**Computed effects of sequential edits to a 90-residue minibinder against the ATP-binding protein BraG-3**

The target is the ATP-binding protein BraG-3 of a branched-chain amino acid ABC transporter from Archaeoglobi; proteins of this family use ATP to power transport across a membrane.

Target sequence: MESLLKAENISVKLNGREILKKVTCWVERREIMLVLGPNGSGKSTLLKAMMGVVEHEGRVFLDGEDVTALKPSERFRLGLTLAPERLRVAKKLTVEENLAIAGDVERAFELFPELRPLANKRAGKLSGGERQMVVLARAFISNPKYLLLDEPFQGLFREVRGRVVELIHEASKKSGVVVVTHDEINEVFPMSEKTCVLVGGKAIYFGEGDGAEKLVKEMFM

Starting binder sequence: SLYKKVEEGKDGILALFDNKSKEELRESHYGFGMFLENNPRSEKKFKKYVLALADDLKIPQKNKDKIDDAVKDLFKPVRALVKELEKAAN

Computed backbone of the complex, before any changes:
């Protein structure tokens, strides 16, 4: 049995609208899957379905186990972590207290040194970029088997974006990583073993190799 | 099992939040699962964390007043198990 995270025939309706339409894709351990598509194509919804945050048809498999009926907390316990596009921090707790939710705070400061002088600052006082670094630090220090990143570059300055690209690469040495992004595609795509392209809730491409390259260059580069 | 009791206790705490707030907590905090997996014996810190989120999400005072007991109930089986394991370990 291969070690992989698989979405199988995932369909999602929200408020009567079909957001995803029988999407099948997977990522293996030690791989990166890049998920691309125009706004409104269902990219974030795919990650939320894999994490069990939204109701869906179809199945999700984690290392051969059908986790479709499991709650997000149970999938997290099994090694799946989502860094969502909009994270609710505990605004009245400090940065350090928010990071401690995910584990080793010193590790978080090593990944994002900019957070260290902010350790005792209330998280509600953070800038958008500072909050994004907290979101990402939480995800990386949880040390998951599979890491789902929803728009990880949004709100970050150029220098920090480059560091996040490096962190994605480093994470992929041990984990399967799924990246939903509109940014840094030129840096992430060459590292990606798999690509999924969503249009109108359907995977118009899922696979490895040369087929993705032409499509991605024409549509997203 | 203890695992099942922890999940039921989390549902009891989540029930104090409205549906929109539950959705945010499931997405951002996995219904408190991230905290509890990484900080399984930190009842006092968990209470502070839940109360802070309840404040941020503007939960009615009636529901906030129930948080202390809900957290105590969540940790009761955890405390009992830890106590039994300590006895077995001598």
């Amino acid at each position: 049995m291969e070690s992989l995270l698989k979405a199988e025939n995932i369909s999602v309706k929200l408020n009567g609208r079909e957001i995803l339409k029988k999407v099948t894709c997977w990522v293996e351990r030690r791989e990166i899957m890049l998920v691309l598509g125009p706004n409104g194509s269902g990219k974030s919804t795919l990650l939320k379905a894999m994490m069990g945050v939204v109701e869906h048809e179809g199945r999700v498999f984690l290392d051969g186990e059908d986790v479709t009926a499991l709650k997000p907390s149970e999938r997290f316990r099994l090694g799946l972590t989502l860094a969502p596009e909009r994270l609710r921090v505990a605004k009245k707790l400090t940065v350090e207290e928010n990071l401690a939710i995910a584990g080793d705070v010193e590790r978080a400061f090593e990944l994002f040194p900019e957070l260290r002088p902010l350790a005792n600052k209330r998280a509600g006082k953070l800038s958008g970029g500072e909050r994004q670094m907290v979101v990402l630090a939480r995800a990386f220090i949880s040390n998951p088997k599979y890491l789902l990143l929803d728009e990880p570059f949004q709100g970050l300055f150029r220098e920090v974006r480059g560091r996040v690209v490096e962190l994605i690469h480093e994470a992929s040495k041990k984990s399967g990583v799924v990246v939903v992004t509109h940014d840094e595609i030129n840096e992430v795509f060459p590292m990606s073993e798999k690509t999924c392209v969503l249009v109108g809730g359907k995977a118009i491409y899922f696979g490895e190799g040369d087929g993705a390259e032409k499509l991605v260059k024409e549509m997203f580069m | 099992s203890l695992y099942k009791k922890v999940e039921e206790g989390k549902d009891g705490i989540l029930a104090l939040f409205d549906n929109k707030s539950k959705e945010e907590l499931r997405e951002s905090h996995y219904g408190f699962g991230m905290f509890l997996e990484n900080n399984p014996r930190s009842e006092k810190k968990f209470k502070k964390y839940v109360l802070a989120l309840a404040d941020d999400l503007k939960i009615p005072q009636k529901n906030k007043d129930k948080i202390d007991d809900a957290v105590k109930d969540l940790f009761k089986p955890v405390r009992a198990l830890v106590k039994e394991l300590e006895k077995a370990a001598n």

All structures here are models, and every stated effect on binding comes from a computed interface score, not from an experiment.

The target site combines a greasy surface with many charges. Met51, Phe76, Leu82, Ala90, Leu93, Ile101 and Ala102 supply the nonpolar part; Lys48, Lys71, Arg77, Lys91 and Lys92 are positive, and Glu55, Glu74 and Glu97 negative. The starting binder covers it with three helices. In helix 1, Glu7 and Lys10 hydrogen-bond to target Ser73, and Asp11 pairs with target Lys71. In helix 2, Tyr30, Met34 and Phe35 meet the nonpolar surface. Helix 3 reaches target residues 90 to 97. Each candidate below is compared with the running best, which at first is this starting design.

1. It is Asp56 to Phe whose consequences for binding are reported here: binding is predicted to worsen greatly. Asp56, in helix 3 of the binder, packs against target Lys91 and hydrogen-bonds to its backbone. The model gives no reliable placement for Phe56, so its contacts cannot be read. A likely reason is that Phe can neither make that hydrogen bond nor offer a negative charge to a lysine-rich stretch. The starting design remains the running best.

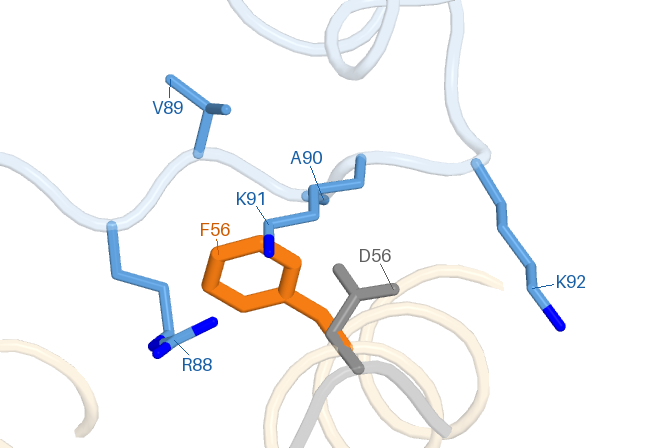
Asp56 to Phe laid onto the earlier design's pose, with the old side chain gray, the new one orange, and target residues including Lys91 and Lys92 blue. Only one of the repeated predictions is pictured each time, with dashes for its possible hydrogen bonds; the text goes by what most predictions agree on, which may be fewer bonds.

2. Following Leu51 to Lys, this binder is predicted to bind the target far more strongly. Residue 51 is in helix 3 and has no steady target contact either as Leu or as Lys. Elsewhere, binder Lys22 now pairs with target Glu55 and binder Glu23 with target Lys48, while binder Glu24 and Glu27 lose their salt bridges to target Arg88 and Lys48. Lys may simply suit an exposed position better than Leu, but the contacts do not settle why the gain is so large. This candidate becomes the running best.

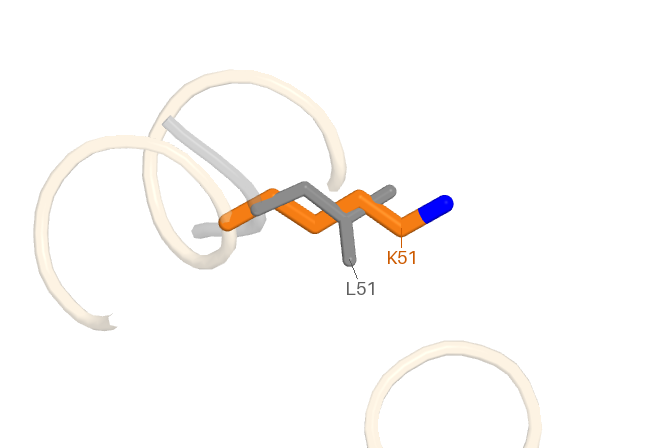
Leu51 to Lys, with no target residue close enough to be drawn.

3. Within the binding region of the binder, Glu7 to Gln is predicted to strongly disfavor binding to the target. Glu7, in helix 1, hydrogen-bonds to target Ser73 and packs on target Glu74, whose like charge is close by. Gln removes that like-charge pairing, which might have been expected to help. The variant has no dependable pose, and the old contacts do not explain the loss. The running best stands.

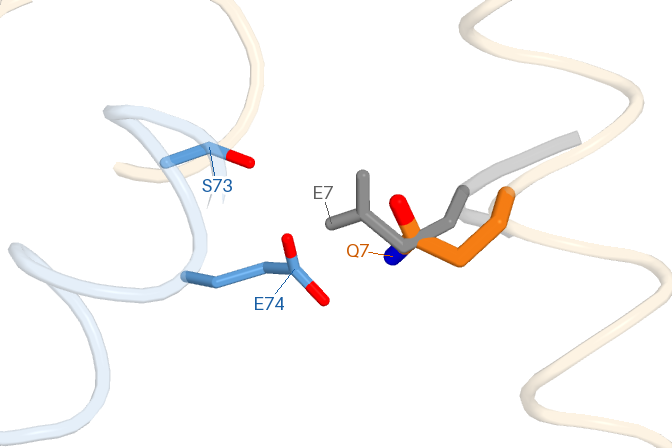
Glu7 to Gln laid onto the earlier design's pose, with target residues Ser73 and Glu74.

4. In silico, the affinity of the variant with Phe35 to Met and Leu53 to Val declines sharply relative to the running best. Phe35, in helix 2, packs on target Ile101, and Met35 still does. Leu53, in helix 3, only grazes target Ala90, and the smaller Val53 has no steady contact. Binder Glu7 also loses its hydrogen bond to target Ser73. Reduced nonpolar contact may contribute, but the two edits cannot be separated. The running best is kept.

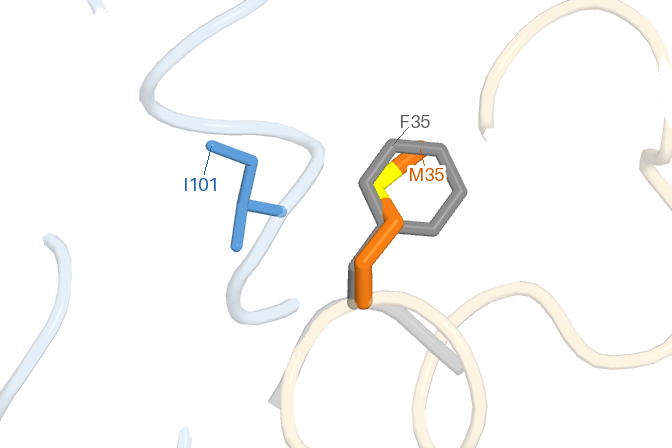
Phe35 to Met, with target residue Ile101.

5. In the variant with Asn39 to Tyr and Leu57 to Phe, the binder's hold on the target is predicted to be much weaker. Asn39, in a loop, hydrogen-bonds to the backbone of target Ala100 and Ile101; Tyr39 packs on both residues without those bonds. Position 57, in helix 3, has no steady contact before or after. The lost hydrogen bonds are a plausible cause, though the pair of edits leaves this unproven. The running best does not change.

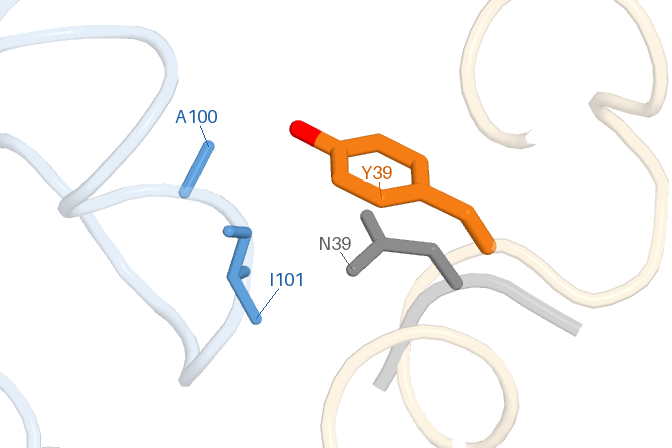
Asn39 to Tyr, with target residues Ala100 and Ile101.

6. By the model's reckoning, the variant with His29 to Val and Asn39 to Phe is a far weaker binder than the running best. In the running best, His29, in helix 2, packs on target Lys71, Pro72 and Ser73 and hydrogen-bonds to Ser73, including its backbone. Asn39 again bonds to the backbone of target Ala100 and Ile101. Neither Val nor Phe has a side chain that can hydrogen-bond, which probably matters, but no trustworthy pose shows what replaces these contacts. The joint result credits neither edit alone. The variant is set aside.

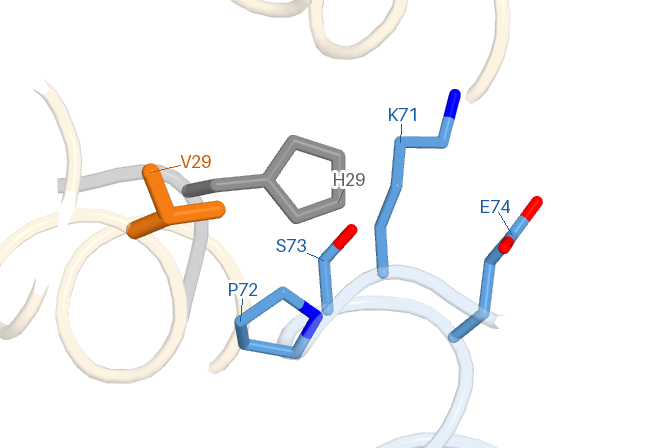
His29 to Val, with target residues Lys71, Pro72, Ser73 and Glu74.

7. It is Asn38 to His whose consequences for binding are reported here: binding is predicted to worsen greatly. Asn38, near the end of helix 2, packs on target Ala102. The larger His38 touches more of the target, reaching Phe76, Ala102 and Ser142. Meanwhile the binder's Lys10 bond to target Ser73 and its Lys22 and Glu23 salt bridges to target Glu55 and Lys48 disappear. The bulkier ring may fit only at the expense of these contacts. The running best holds its place.

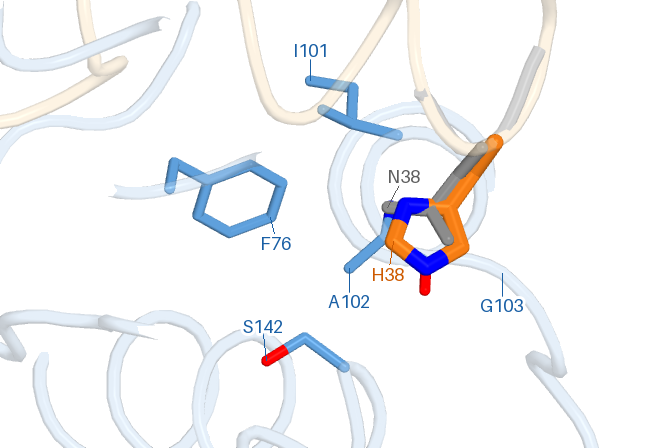
Asn38 to His, with target residues including Phe76, Ala102 and Ser142.

8. Following His29 to Val, this binder is predicted to bind the target far more weakly. Here the edit stands alone, so the loss belongs to position 29. His29 packs on target Lys71, Pro72 and Ser73 and hydrogen-bonds to Ser73; Val cannot supply those bonds, the likeliest reason for the decline. The pose of Val29 is again too uncertain to describe. The running best is retained.

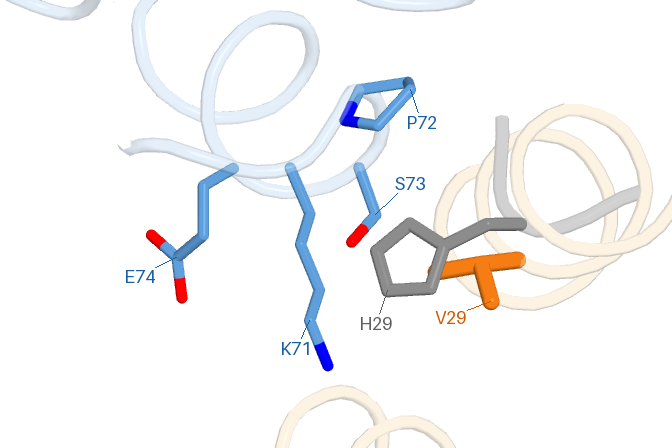
His29 to Val, with target residues Lys71, Pro72, Ser73 and Glu74.

9. Within the binding region of the binder, Arg26 to Trp is predicted to strongly disfavor binding to the target. Arg26, in helix 2, packs on target Val53 and Glu55 and forms a salt bridge with Glu55. Trp26 only grazes Val53, and binder Lys22 loses its own salt bridge to target Glu55. Trp is large but uncharged, so it probably cannot replace Arg beside an acidic residue. The running best is unchanged.

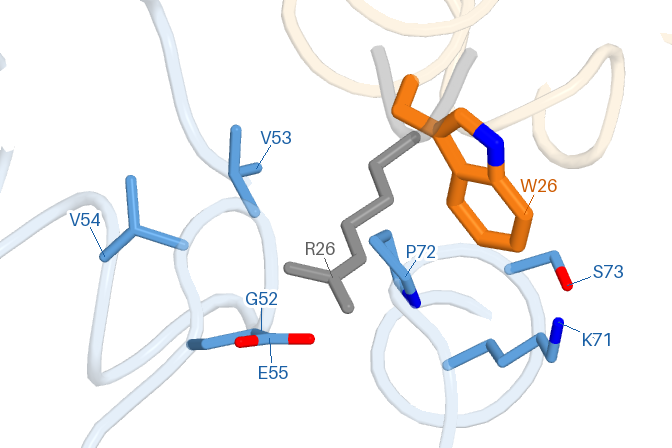
Arg26 to Trp, with target residues including Val53, Val54 and Glu55.

10. In silico, the Tyr30 to Trp variant's affinity declines sharply relative to the running best. Tyr30, in helix 2, packs on target Met51, Pro72, Phe76 and Leu82 and hydrogen-bonds to the backbone of Leu82. Trp30 keeps that packing and adds Val53 and Glu85, but loses the hydrogen bond. Binder His29 also loses its bond to the backbone of target Ser73. Extra aromatic surface apparently does not compensate for the lost polar contacts. The running best carries on.

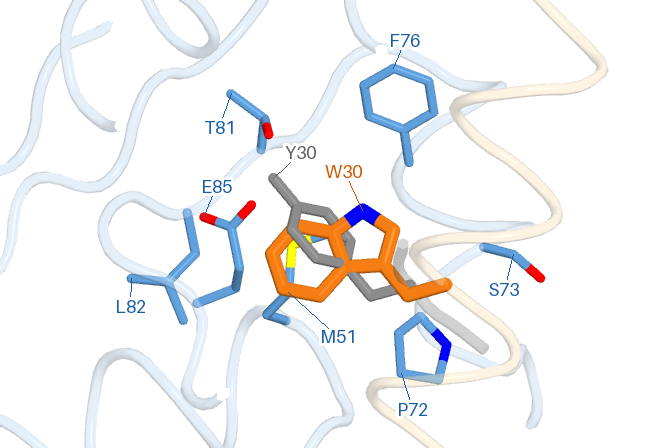
Tyr30 to Trp, with target residues including Met51, Phe76, Leu82 and Glu85.

11. In the Lys10 to Ile variant, the binder's hold on the target is predicted to be stronger. Lys10, in helix 1, hydrogen-bonds to target Ser73, whereas Ile10 makes only slight contact with it. Binder Leu53 gains packing on target Ala90, and binder Met34 loses contact with target Arg138. The Lys10 bond seems dispensable, but these changes do not clearly explain the gain. This candidate is the new running best.

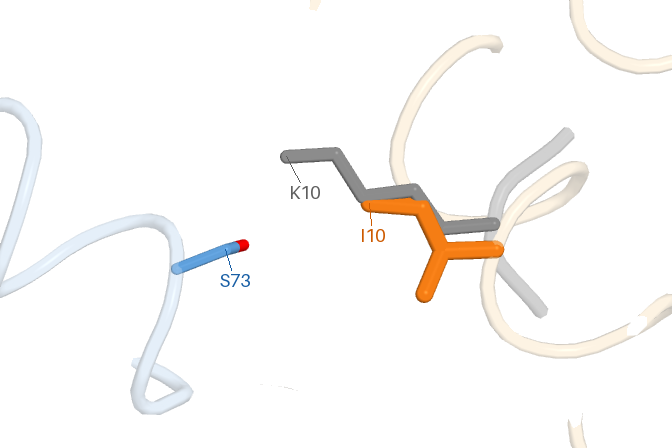
Lys10 to Ile, with target residue Ser73.

12. By the model's reckoning, the Lys22 to Asn variant is about as good a binder as the running best. Lys22, in helix 2, forms a salt bridge with target Glu55; Asn22 hydrogen-bonds to the same residue. Binder Arg26 also gains a hydrogen bond to the backbone of target Gly52. One polar contact with Glu55 may stand in for the other. The edit is not carried forward.

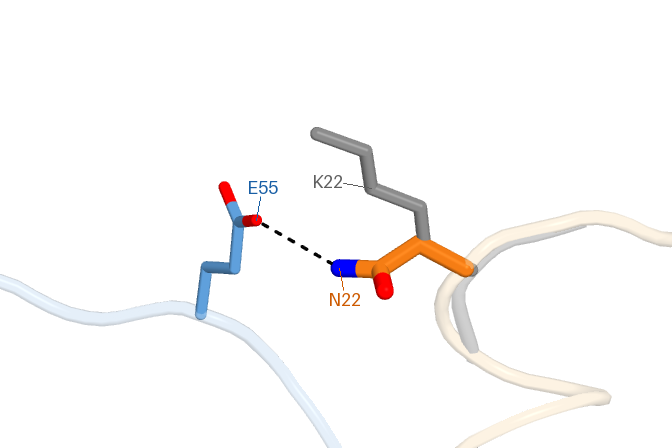
Lys22 to Asn, with target residue Glu55.

13. It is Asp11 to Pro whose consequences for binding are reported here: binding is predicted to worsen greatly. Asp11, in helix 1, forms a salt bridge with target Lys71, which Pro11 merely brushes. Binder Glu7 gains a salt bridge to target Arg77, but binder His29 and Leu53 lose packing on target Pro72 and Ala90. Pro lacks the negative charge and also tends to disrupt helices; either could account for the loss. The running best survives.

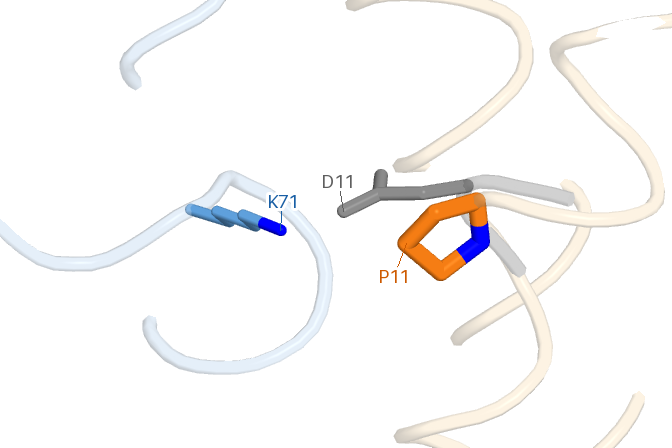
Asp11 to Pro, with target residue Lys71.

14. Following Asn39 to Phe, this binder is predicted to bind the target far more weakly. The edit is now tested alone. Loop residue Asn39 hydrogen-bonds to the backbone of target Ala100, while Phe39 packs on Ala100 without that bond. Binder Asn38 gains packing on target Ile101. Nonpolar contact seems a poor substitute for the hydrogen bond here. The running best remains in place.

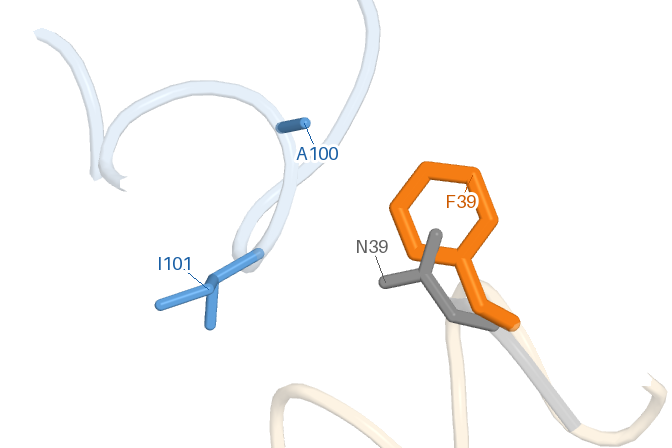
Asn39 to Phe, with target residues Ala100 and Ile101.

15. Within the binding region of the binder, His29 to Leu together with Tyr49 to Phe is predicted to strongly disfavor binding to the target. His29 has the Lys71, Pro72 and Ser73 contacts already described. Tyr49, in helix 3, packs on target Ala90, Leu93 and Ile101. Leu29, like Val29 before it, cannot hydrogen-bond to Ser73, which may be enough to explain the loss. The effect of Phe49 stays unknown, as the pose is unreliable. The running best is not replaced.

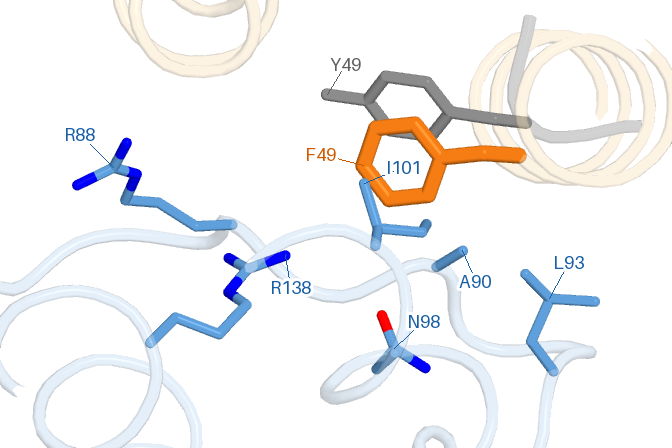
Tyr49 to Phe, with target residues including Ala90, Leu93 and Ile101.

16. In silico, the affinity of the variant with Glu7 to Tyr and Glu23 to Lys declines sharply relative to the running best. In helix 1, Tyr7 packs on target Ser73 and Glu74 and hydrogen-bonds to target Arg77, but the Glu7 bond to Ser73 is gone. In helix 2, Glu23 forms a salt bridge with target Lys48; Lys23 instead places a like charge near it. That reversal is a probable contributor, though the edits are not separated. The running best persists.

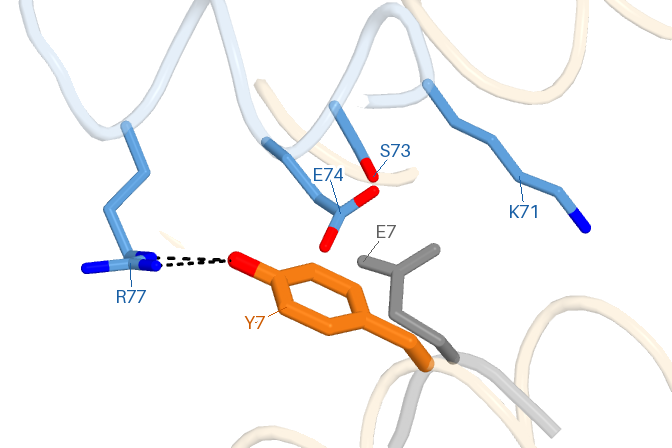
Glu7 to Tyr, with target residues Lys71, Ser73, Glu74 and Arg77.

17. In the variant with Glu27 to Tyr and Ser28 to Leu, the binder's hold on the target is predicted to be stronger. Both residues are in helix 2. Glu27 packs on target Val53, and Tyr27 packs on Val53 and Pro84. Position 28 has no steady target contact before or after. The added aromatic packing may help, but no variant tests either edit alone. This candidate becomes the running best.

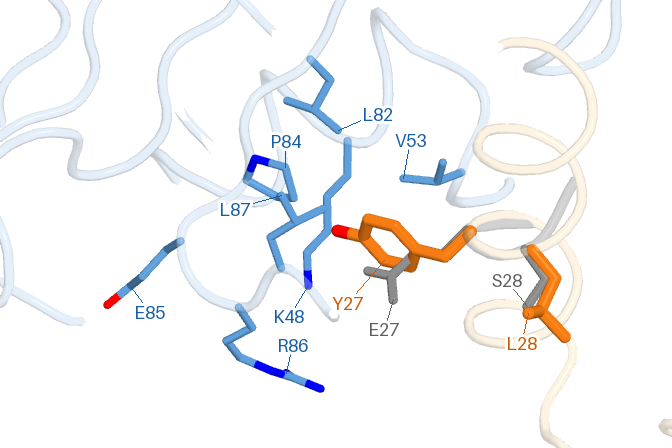
Glu27 to Tyr and Ser28 to Leu, with target residues including Val53 and Pro84.

The last candidate is the overall best. It carries Lys10 to Ile, Glu27 to Tyr, Ser28 to Leu and Leu51 to Lys, and is predicted to bind far more strongly than the starting design.

Final binder sequence: SLYKKVEEGIDGILALFDNKSKEELRYLHYGFGMFLENNPRSEKKFKKYVKALADDLKIPQKNKDKIDDAVKDLFKPVRALVKELEKAAN

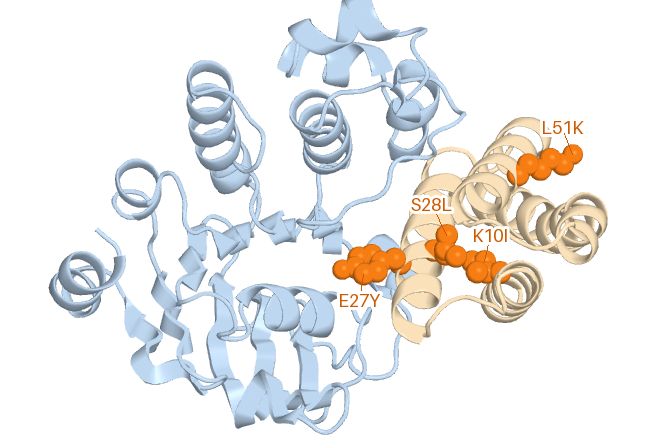
The whole final complex, with the target pale blue, the binder pale orange, and the side chains that differ from the start shown as orange spheres.

What the predictions favor is a binder that matches this target's polar and charged groups while covering its nonpolar surface. At position 29, His is preferred: Val alone is much worse. At 39, Asn is preferred for its bonds to the target backbone near Ala100; Phe alone is much worse, and Tyr fails in a joint edit. Tyr30 should keep both its packing and its bond to the backbone of Leu82, and Asn38 is favored over the bulkier His.

Charge placement matters too. Acidic residues suit position 11, facing Lys71, and position 56, at Lys91; Glu23 opposite Lys48 looks useful, though it was changed only alongside Glu7. Arg26 suits Glu55, while position 22 accepts Lys or Asn. Glu7 is best kept, for reasons the contacts leave unclear.

Nonpolar contact helps where it fits: Phe35, Tyr49 and Leu53 line the surface around Ala90, Leu93 and Ile101, but were altered only in joint edits. Tyr27 with Leu28 is favored as a pair. Ile10 and Lys51 are favored without a clear contact-based reason. The main things to avoid are trading a hydrogen bond or salt bridge for bulk, placing positive charge near Lys48, and putting proline in helix 1.